Student: The target is a UBC core domain-containing protein from Mortierellaceae.

Target sequence: MDNTPAYQKLVAEFRELSQHAPQGVAAGPISEDNYFEWEAVIEGPEGTPYEGGIFPAVLSFPQNYPDAPPSVKFSGQMFHPNIDQEGKMQIPLLQAGKDAWSSTDGVEKVLKEVSYILTHPNLAIAVNKEASNVWSTDRKQFDAVVRTTVRNNLET

Starting minibinder: SVLTKLLNLILQQQKILGFEPEKVAAFGALLVLLNQNAKKVKDPDLDKEVDNLIDIFDNRKKYSKEYVIEKETEYLKRIDKIVKAQ

Here is the predicted structure of the unmutated complex.
Amino acid sequence: MDNTPAYQKLVAEFRELSQHAPQGVAAGPISEDNYFEWEAVIEGPEGTPYEGGIFPAVLSFPQNYPDAPPSVKFSGQMFHPNIDQEGKMQIPLLQAGKDAWSSTDGVEKVLKEVSYILTHPNLAIAVNKEASNVWSTDRKQFDAVVRTTVRNNLET
Amino acid sequence: SVLTKLLNLILQQQKILGFEPEKVAAFGALLVLLNQNAKKVKDPDLDKEVDNLIDIFDNRKKYSKEYVIEKETEYLKRIDKIVKAQ
Repeated sequence: MDNTPAYQKLVAEFRELSQHAPQGVAAGPISEDNYFEWEAVIEGPEGTPYEGGIFPAVLSFPQNYPDAPPSVKFSGQMFHPNIDQEGKMQIPLLQAGKDAWSSTDGVEKVLKEVSYILTHPNLAIAVNKEASNVWSTDRKQFDAVVRTTVRNNLET
Repeated sequence: SVLTKLLNLILQQQKILGFEPEKVAAFGALLVLLNQNAKKVKDPDLDKEVDNLIDIFDNRKKYSKEYVIEKETEYLKRIDKIVKAQ
């Protein structure tokens, strides 16, 4: 396990991420004994309804990483077209296939794309019908629900 | 503010979960975000205390768990005081 190409890639990516910290996102392995599961924290972008929100997520990596992408699952309740009731996020980058994920992609790109889709829902691959419908038909109500979600997440 | 929210989450992690190796990445991720937001304040005293907190966390394996918890608590109290004085 400790000398597999996937493990070596994940160790290198954690080192790079620790040295080059993208704005508003952070992640790392859940422990030094398991580099195939990471905890991530996504900060809601300023100037959006998500502002002030702190959104924990888990990244789960396949053993053949980076030949296949990780999965992303938010730990708290999310109201978003691309996040299902279990918290699993669907975005084009994370789907299998030659046009979505490339073996040259990495965790930083995943985190940036997750943060981007958070404020730019992709309705073509929506998995939450209620959130998708409200996004499409009543943006003020969508934003109000999101702001309420952000306020409730701060009750911890 | 975001700083206040991050501090509350960090303190909750310390109190509820204890100092568990398998949950260290979540605590570390919160510290990265704390640092990013603290730098927006442009307060050298805040920067110093946040740097101290990150340093003790990054070097946690060099010390006993009790010492690390004590120092993290000390730095978090100083950070909280500075943030509240804003």

Tutor: All structures and binding outcomes here are computed predictions, not measurements.

Student: The first design changes binder Ala26 to Arg. The alanine rests against target Glu39. What happens?

Tutor: By the model, it is far more likely to bind, so it becomes the incumbent, the design to build on. Arg26 keeps that contact, forms a salt bridge with Glu39 and reaches target Pro56. Its length and positive charge probably outweigh the losses elsewhere: binder Ala25 leaves target Gly28 and Pro29, and binder Arg60 loses its salt bridge to target Glu32.

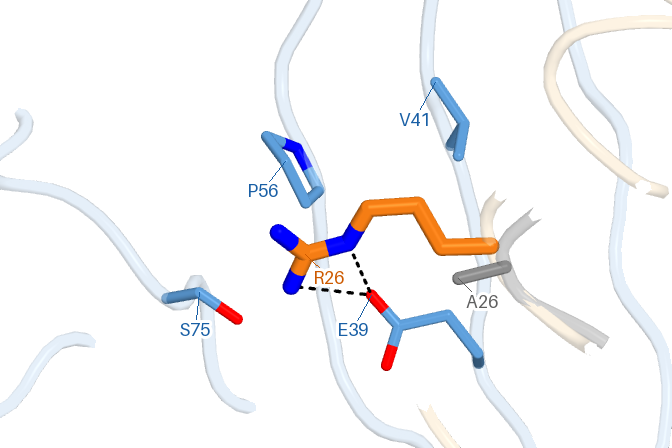
Binder Ala26 to Arg, with the old side chain gray, the new one orange, and target Glu39, Val41, Pro56 and Ser75 blue. These views use one predicted model apiece and draw its polar contacts as dashes; a bond that most other predictions lack is treated as absent in the text.

Student: What about binder Lys5 to Asn, Leu33 to Asn and Lys40 to Thr? Lys5 lies against target Ile54 and Leu154, Leu33 covers target Gly24, Val25, Ala26 and Val41, and Lys40 grazes target Gln23.

Tutor: Predicted binding becomes far less likely, and the incumbent stays. The model cannot place this binder with confidence. I suspect the polar asparagine at 33 suits that nonpolar patch poorly, but this design cannot separate the three substitutions.

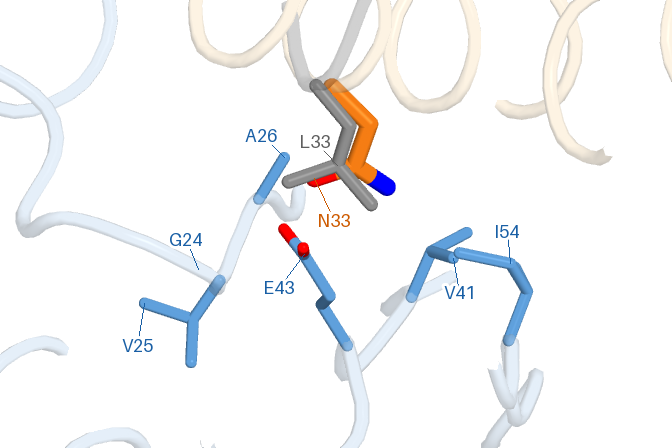
Binder Leu33 to Asn, laid onto the earlier pose, with target Gly24, Val25, Ala26 and Val41.

Student: Next come binder Lys5 to Thr, Gln12 to Glu and Lys42 to Gly. Only Lys5 has steady contacts, with target Ile54 and Leu154.

Tutor: The model rates this design more likely to bind, and all three substitutions carry forward. In the first helix, Thr5 keeps both contacts and Glu12 brushes target Thr156. Gly42, in a loop, has no lasting partner. These small differences don't reveal which substitution helps.

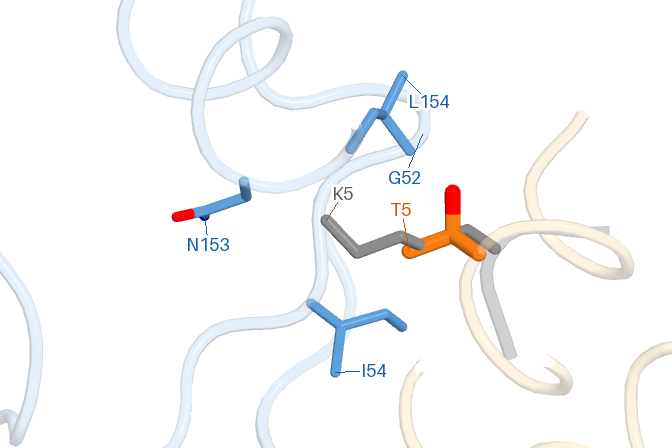
Binder Lys5 to Thr, with target Gly52, Ile54, Asn153 and Leu154.

Student: And binder Gly18 to Lys, in a loop with no steady target contact?

Tutor: It is about as likely to bind as the incumbent, by the model, so Gly18 stays. The lysine finds no partner either, which may be why it matters little.

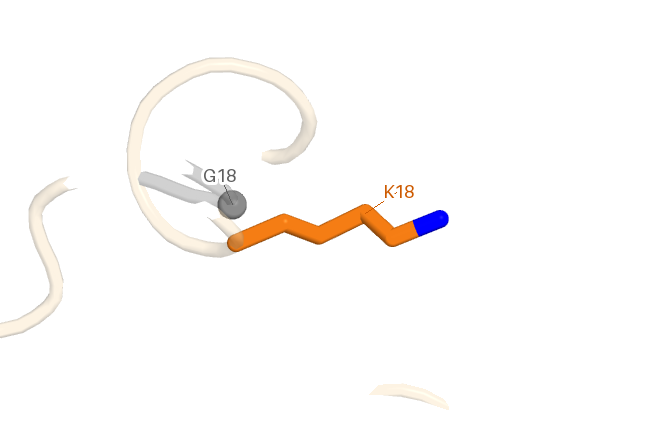
Binder Gly18 to Lys, with no target residue close enough to draw.

Student: How about binder Leu9 to Val, Lys23 to Tyr and Val32 to Asp? Leu9 sits against target Ile54, Lys23 skims target Ile30, and Val32 meets target Ala26.

Tutor: That combination is predicted to be far less likely to bind and is dropped. The binder shifts, Val9 and Asp32 hardly reach the old partners, and Tyr23 holds no contact. Shortening one hydrophobic side chain and charging another could both loosen the packing, though neither is tested alone.

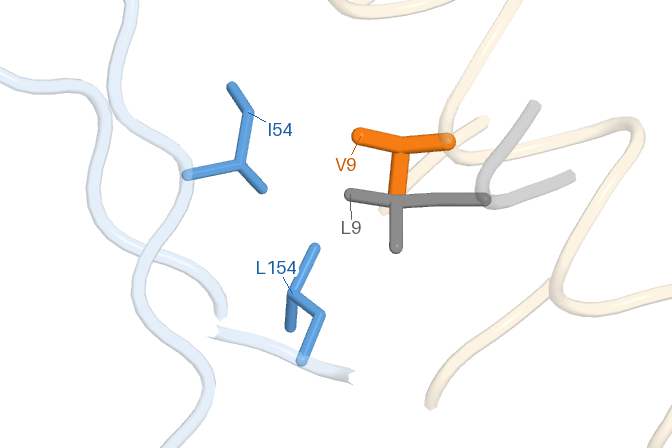
Binder Leu9 to Val, with target Ile54 and Leu154.

Student: Suppose we change binder Thr5 to Lys, Lys77 to Asp and Asp80 to Glu. Thr5 touches target Ile54 and Leu154, while the others, in the fourth helix, have no steady contacts.

Tutor: The modelled chance of binding falls sharply, so the incumbent stands. The pose moves, and none of the new residues engages the target. Earlier designs held their pose with Lys5, so I wouldn't blame that substitution alone.

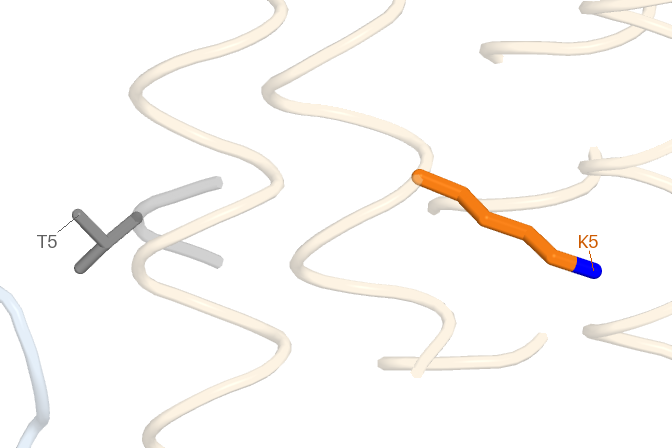
Binder Thr5 to Lys, with the old binder laid onto the new pose and no target residue near enough to draw.

Student: Binder Lys61, in the third helix, forms a salt bridge with target Glu32. What does Lys61 to Asp do?

Tutor: It makes binding less likely in the model, and we keep the lysine. The bridge disappears, as expected when an acid replaces the positive partner. Binder Pro21 and Glu22 gain contact with target Ile30, apparently without making up for it.

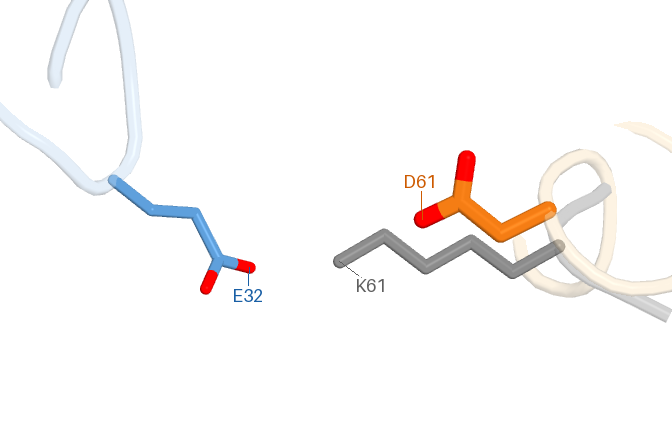
Binder Lys61 to Asp, with target Glu32.

Student: What of binder Leu33 to Val, in the second helix? That leucine lies over target Gly24, Val25, Ala26 and Val41.

Tutor: The model finds this design far less likely to bind, so Leu33 remains. No reliable pose emerges. Valine is hydrophobic too, but it is shorter and less suited to helices, so it probably cannot fill the patch as leucine does.

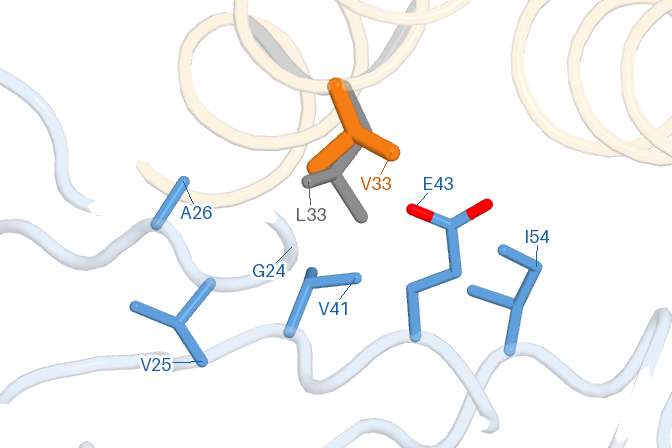
Binder Leu33 to Val, with target Gly24, Val25, Ala26 and Val41.

Student: One helical turn away, binder Ala29 touches target Ala26 and Val41. How does Ala29 to Leu fare?

Tutor: The predicted likelihood of binding is essentially unchanged, and Ala29 stays. Leucine keeps both contacts and adds target Ala27 and Glu39, while binder Ala25 loses touch with Glu39. There seems to be room for a larger nonpolar group, but no clear reward.

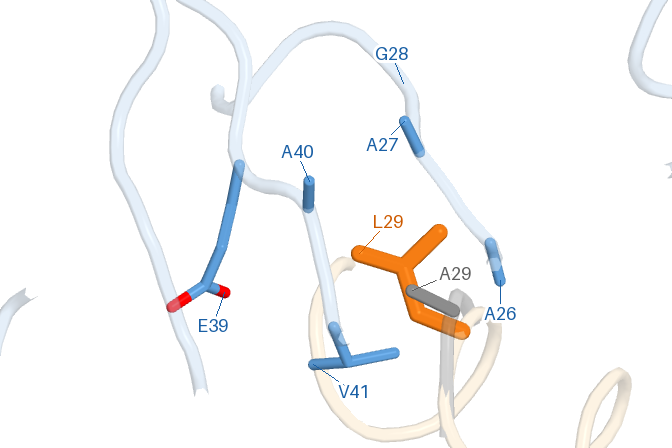
Binder Ala29 to Leu, with target Ala26, Ala27, Glu39 and Val41.

Student: And binder Leu30 to Met, where the leucine leans on target Val41?

Tutor: This one is less likely to bind, by the model, and is set aside. Methionine still meets Val41, so the contacts don't explain the drop. Its more flexible chain may cost more to hold in place.

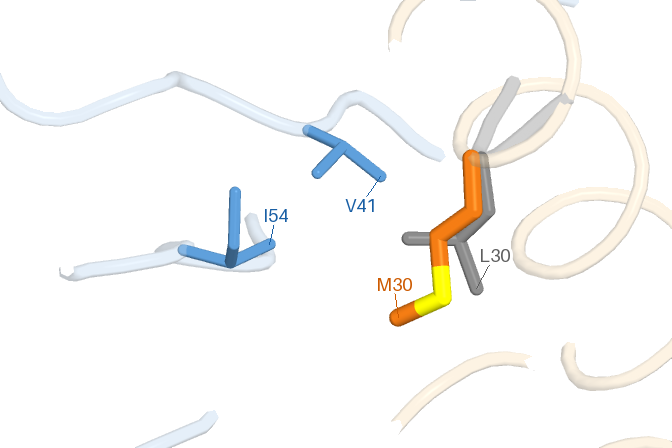
Binder Leu30 to Met, with target Val41 and Ile54.

Student: What happens with binder Leu33 to Ala, at the patch formed by target Gly24, Val25, Ala26 and Val41?

Tutor: Binding is far less likely in the prediction, and the incumbent holds. The binder adopts another pose, where Ala33 only grazes target Ile54. Together with valine and asparagine, this suggests the position needs leucine's reach and nonpolar bulk.

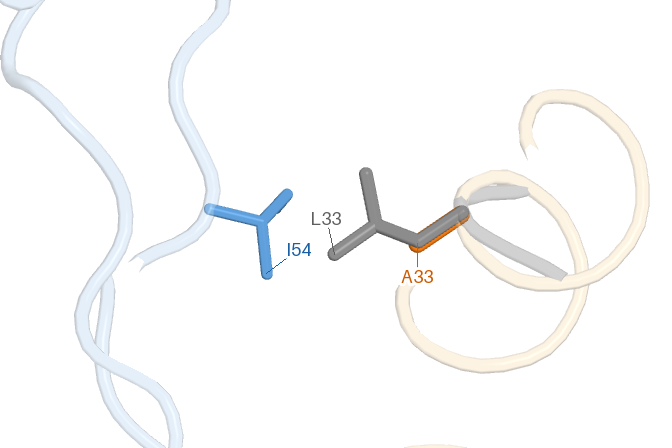
Binder Leu33 to Ala, with the old binder laid onto the new pose, beside target Ile54.

Student: How about binder Lys61 to Arg, at the salt bridge with target Glu32?

Tutor: The model sees it as about equally likely to bind, so Lys61 is retained. Arginine preserves the bridge. Given the aspartate result, positive charge appears to matter more than which side chain supplies it.

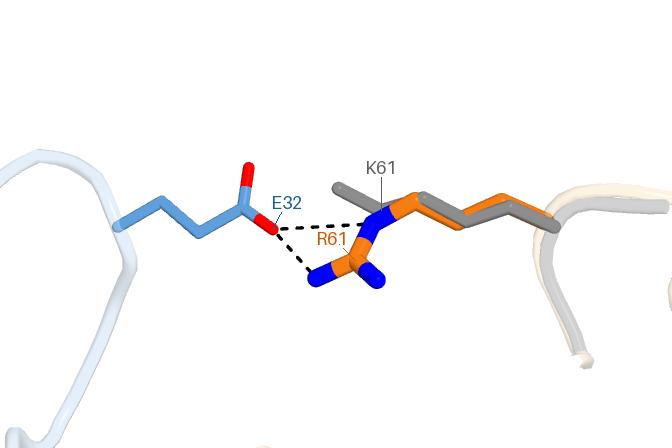
Binder Lys61 to Arg, with target Glu32.

Student: And binder Ala29 to Glu, where the alanine faces target Ala26 and Val41?

Tutor: By the model, that design is far less likely to bind, and it is discarded. The binder sits differently, leaving Glu29 without a steady contact. Since leucine fits, charge is a likelier problem than size: glutamate would face nonpolar residues, close to the acidic target Glu39.

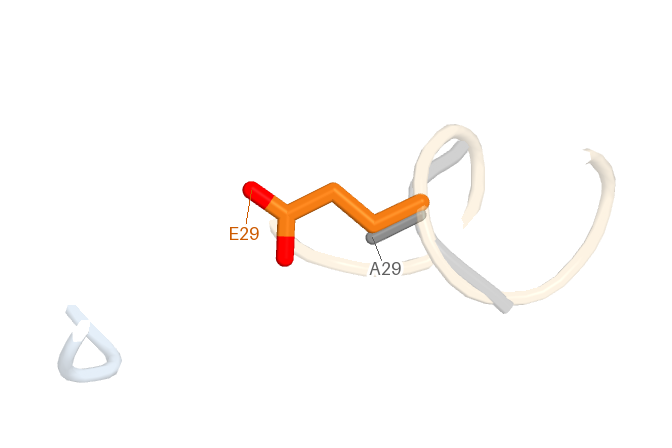
Binder Ala29 to Glu, with the old binder laid onto the new pose and no target residue within drawing range.

Student: Binder Gln36 hydrogen-bonds to the backbone of target Pro22 and Gly24 and rests against Gln23 between them. What follows from Gln36 to Ser?

Tutor: A large fall in the predicted likelihood of binding, so Gln36 stays. Serine makes no lasting contact. It can form hydrogen bonds, but is probably too short to reach this target loop from the second helix.

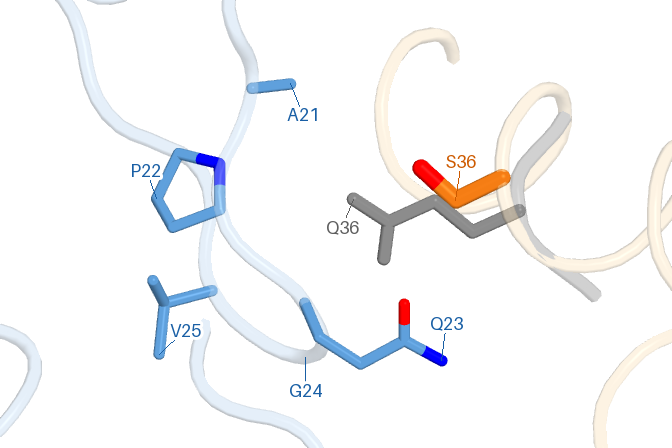
Binder Gln36 to Ser, with target Pro22, Gln23 and Gly24.

Student: What about binder Leu7 to Glu? The leucine is in the first helix and has no steady target contact.

Tutor: The design is far more likely to bind, by the model, and becomes the incumbent. Glu7 has no steady partner either, but its neighbours rearrange. Binder Ser1 hydrogen-bonds through its backbone to target Glu51, and binder Asn8 bonds to the backbone of target Gly52. Binder Thr5 trades target Leu154 for Glu43, and binder Leu6 leaves target Ile54. The benefit looks indirect, perhaps arising from how the helix settles.

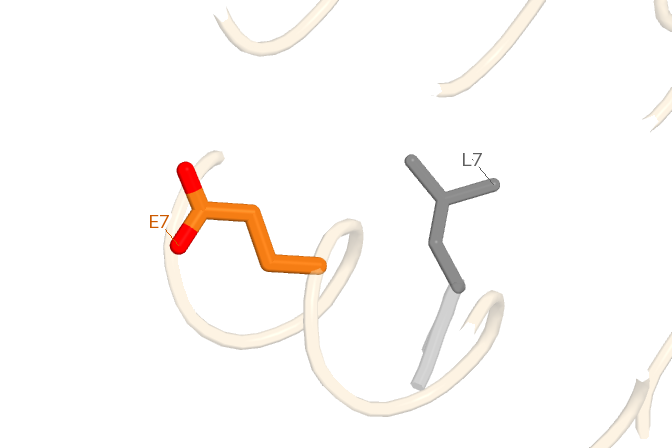
Binder Leu7 to Glu, with the old binder laid onto the new pose and no target residue close enough to show.

Student: And binder Glu70 to Lys? That glutamate is in the fourth helix, also without a steady target contact.

Tutor: The prediction makes it less likely to bind, so Glu70 is kept. Lys70 doesn't engage the target, yet the three contacts just gained disappear. Instead, binder Ser1 forms a backbone hydrogen bond with target Gly52, and binder Thr5 and Leu30 touch target Ile54. How the charge reversal causes this is unclear.

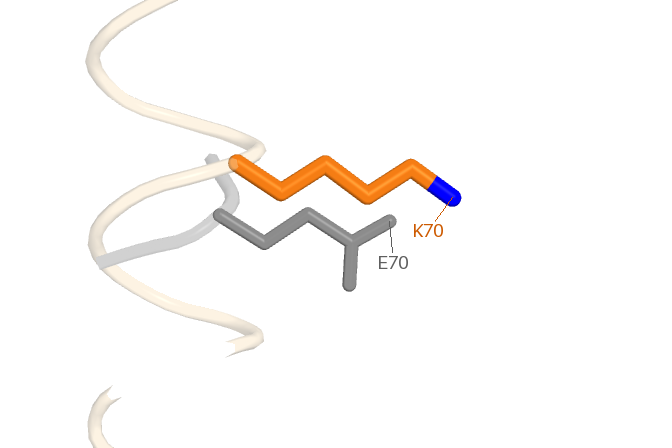
Binder Glu70 to Lys, with no target residue near enough to show.

Student: Which design is best overall?

Tutor: The incumbent, carrying Lys5 to Thr, Leu7 to Glu, Gln12 to Glu, Ala26 to Arg and Lys42 to Gly. The model is confident in its interface and finds it far more likely to bind than the starting design.

Final sequence: SVLTTLENLILEQQKILGFEPEKVARFGALLVLLNQNAKKVGDPDLDKEVDNLIDIFDNRKKYSKEYVIEKETEYLKRIDKIVKAQ

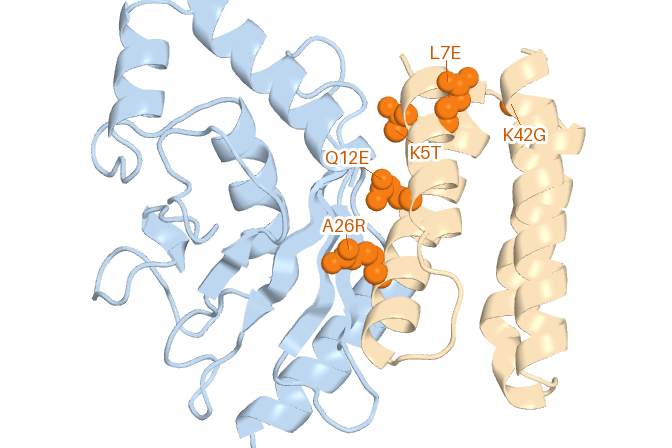
The final complex, with the target pale blue, the binder pale orange, and side chains that differ from the start as orange spheres.

Student: So what does this target want from a binder?

Tutor: The predictions favor a second helix with a nonpolar face against target Ala26 and Val41: leucine at binder position 33, leucine over methionine at 30, and alanine or leucine at 29. Binder Val32, and Leu9 against target Ile54, also look worth keeping, though they are only changed in combination.

Around that core, the model prefers binder Arg26 paired with target Glu39, lysine or arginine at 61 for target Glu32, and Gln36 reaching the backbone of target Pro22 and Gly24. Away from direct contact, it favors glutamate at binder positions 7 and 70. The predictions argue against shortening 33 or 36 and against placing an acid at 29 or 61.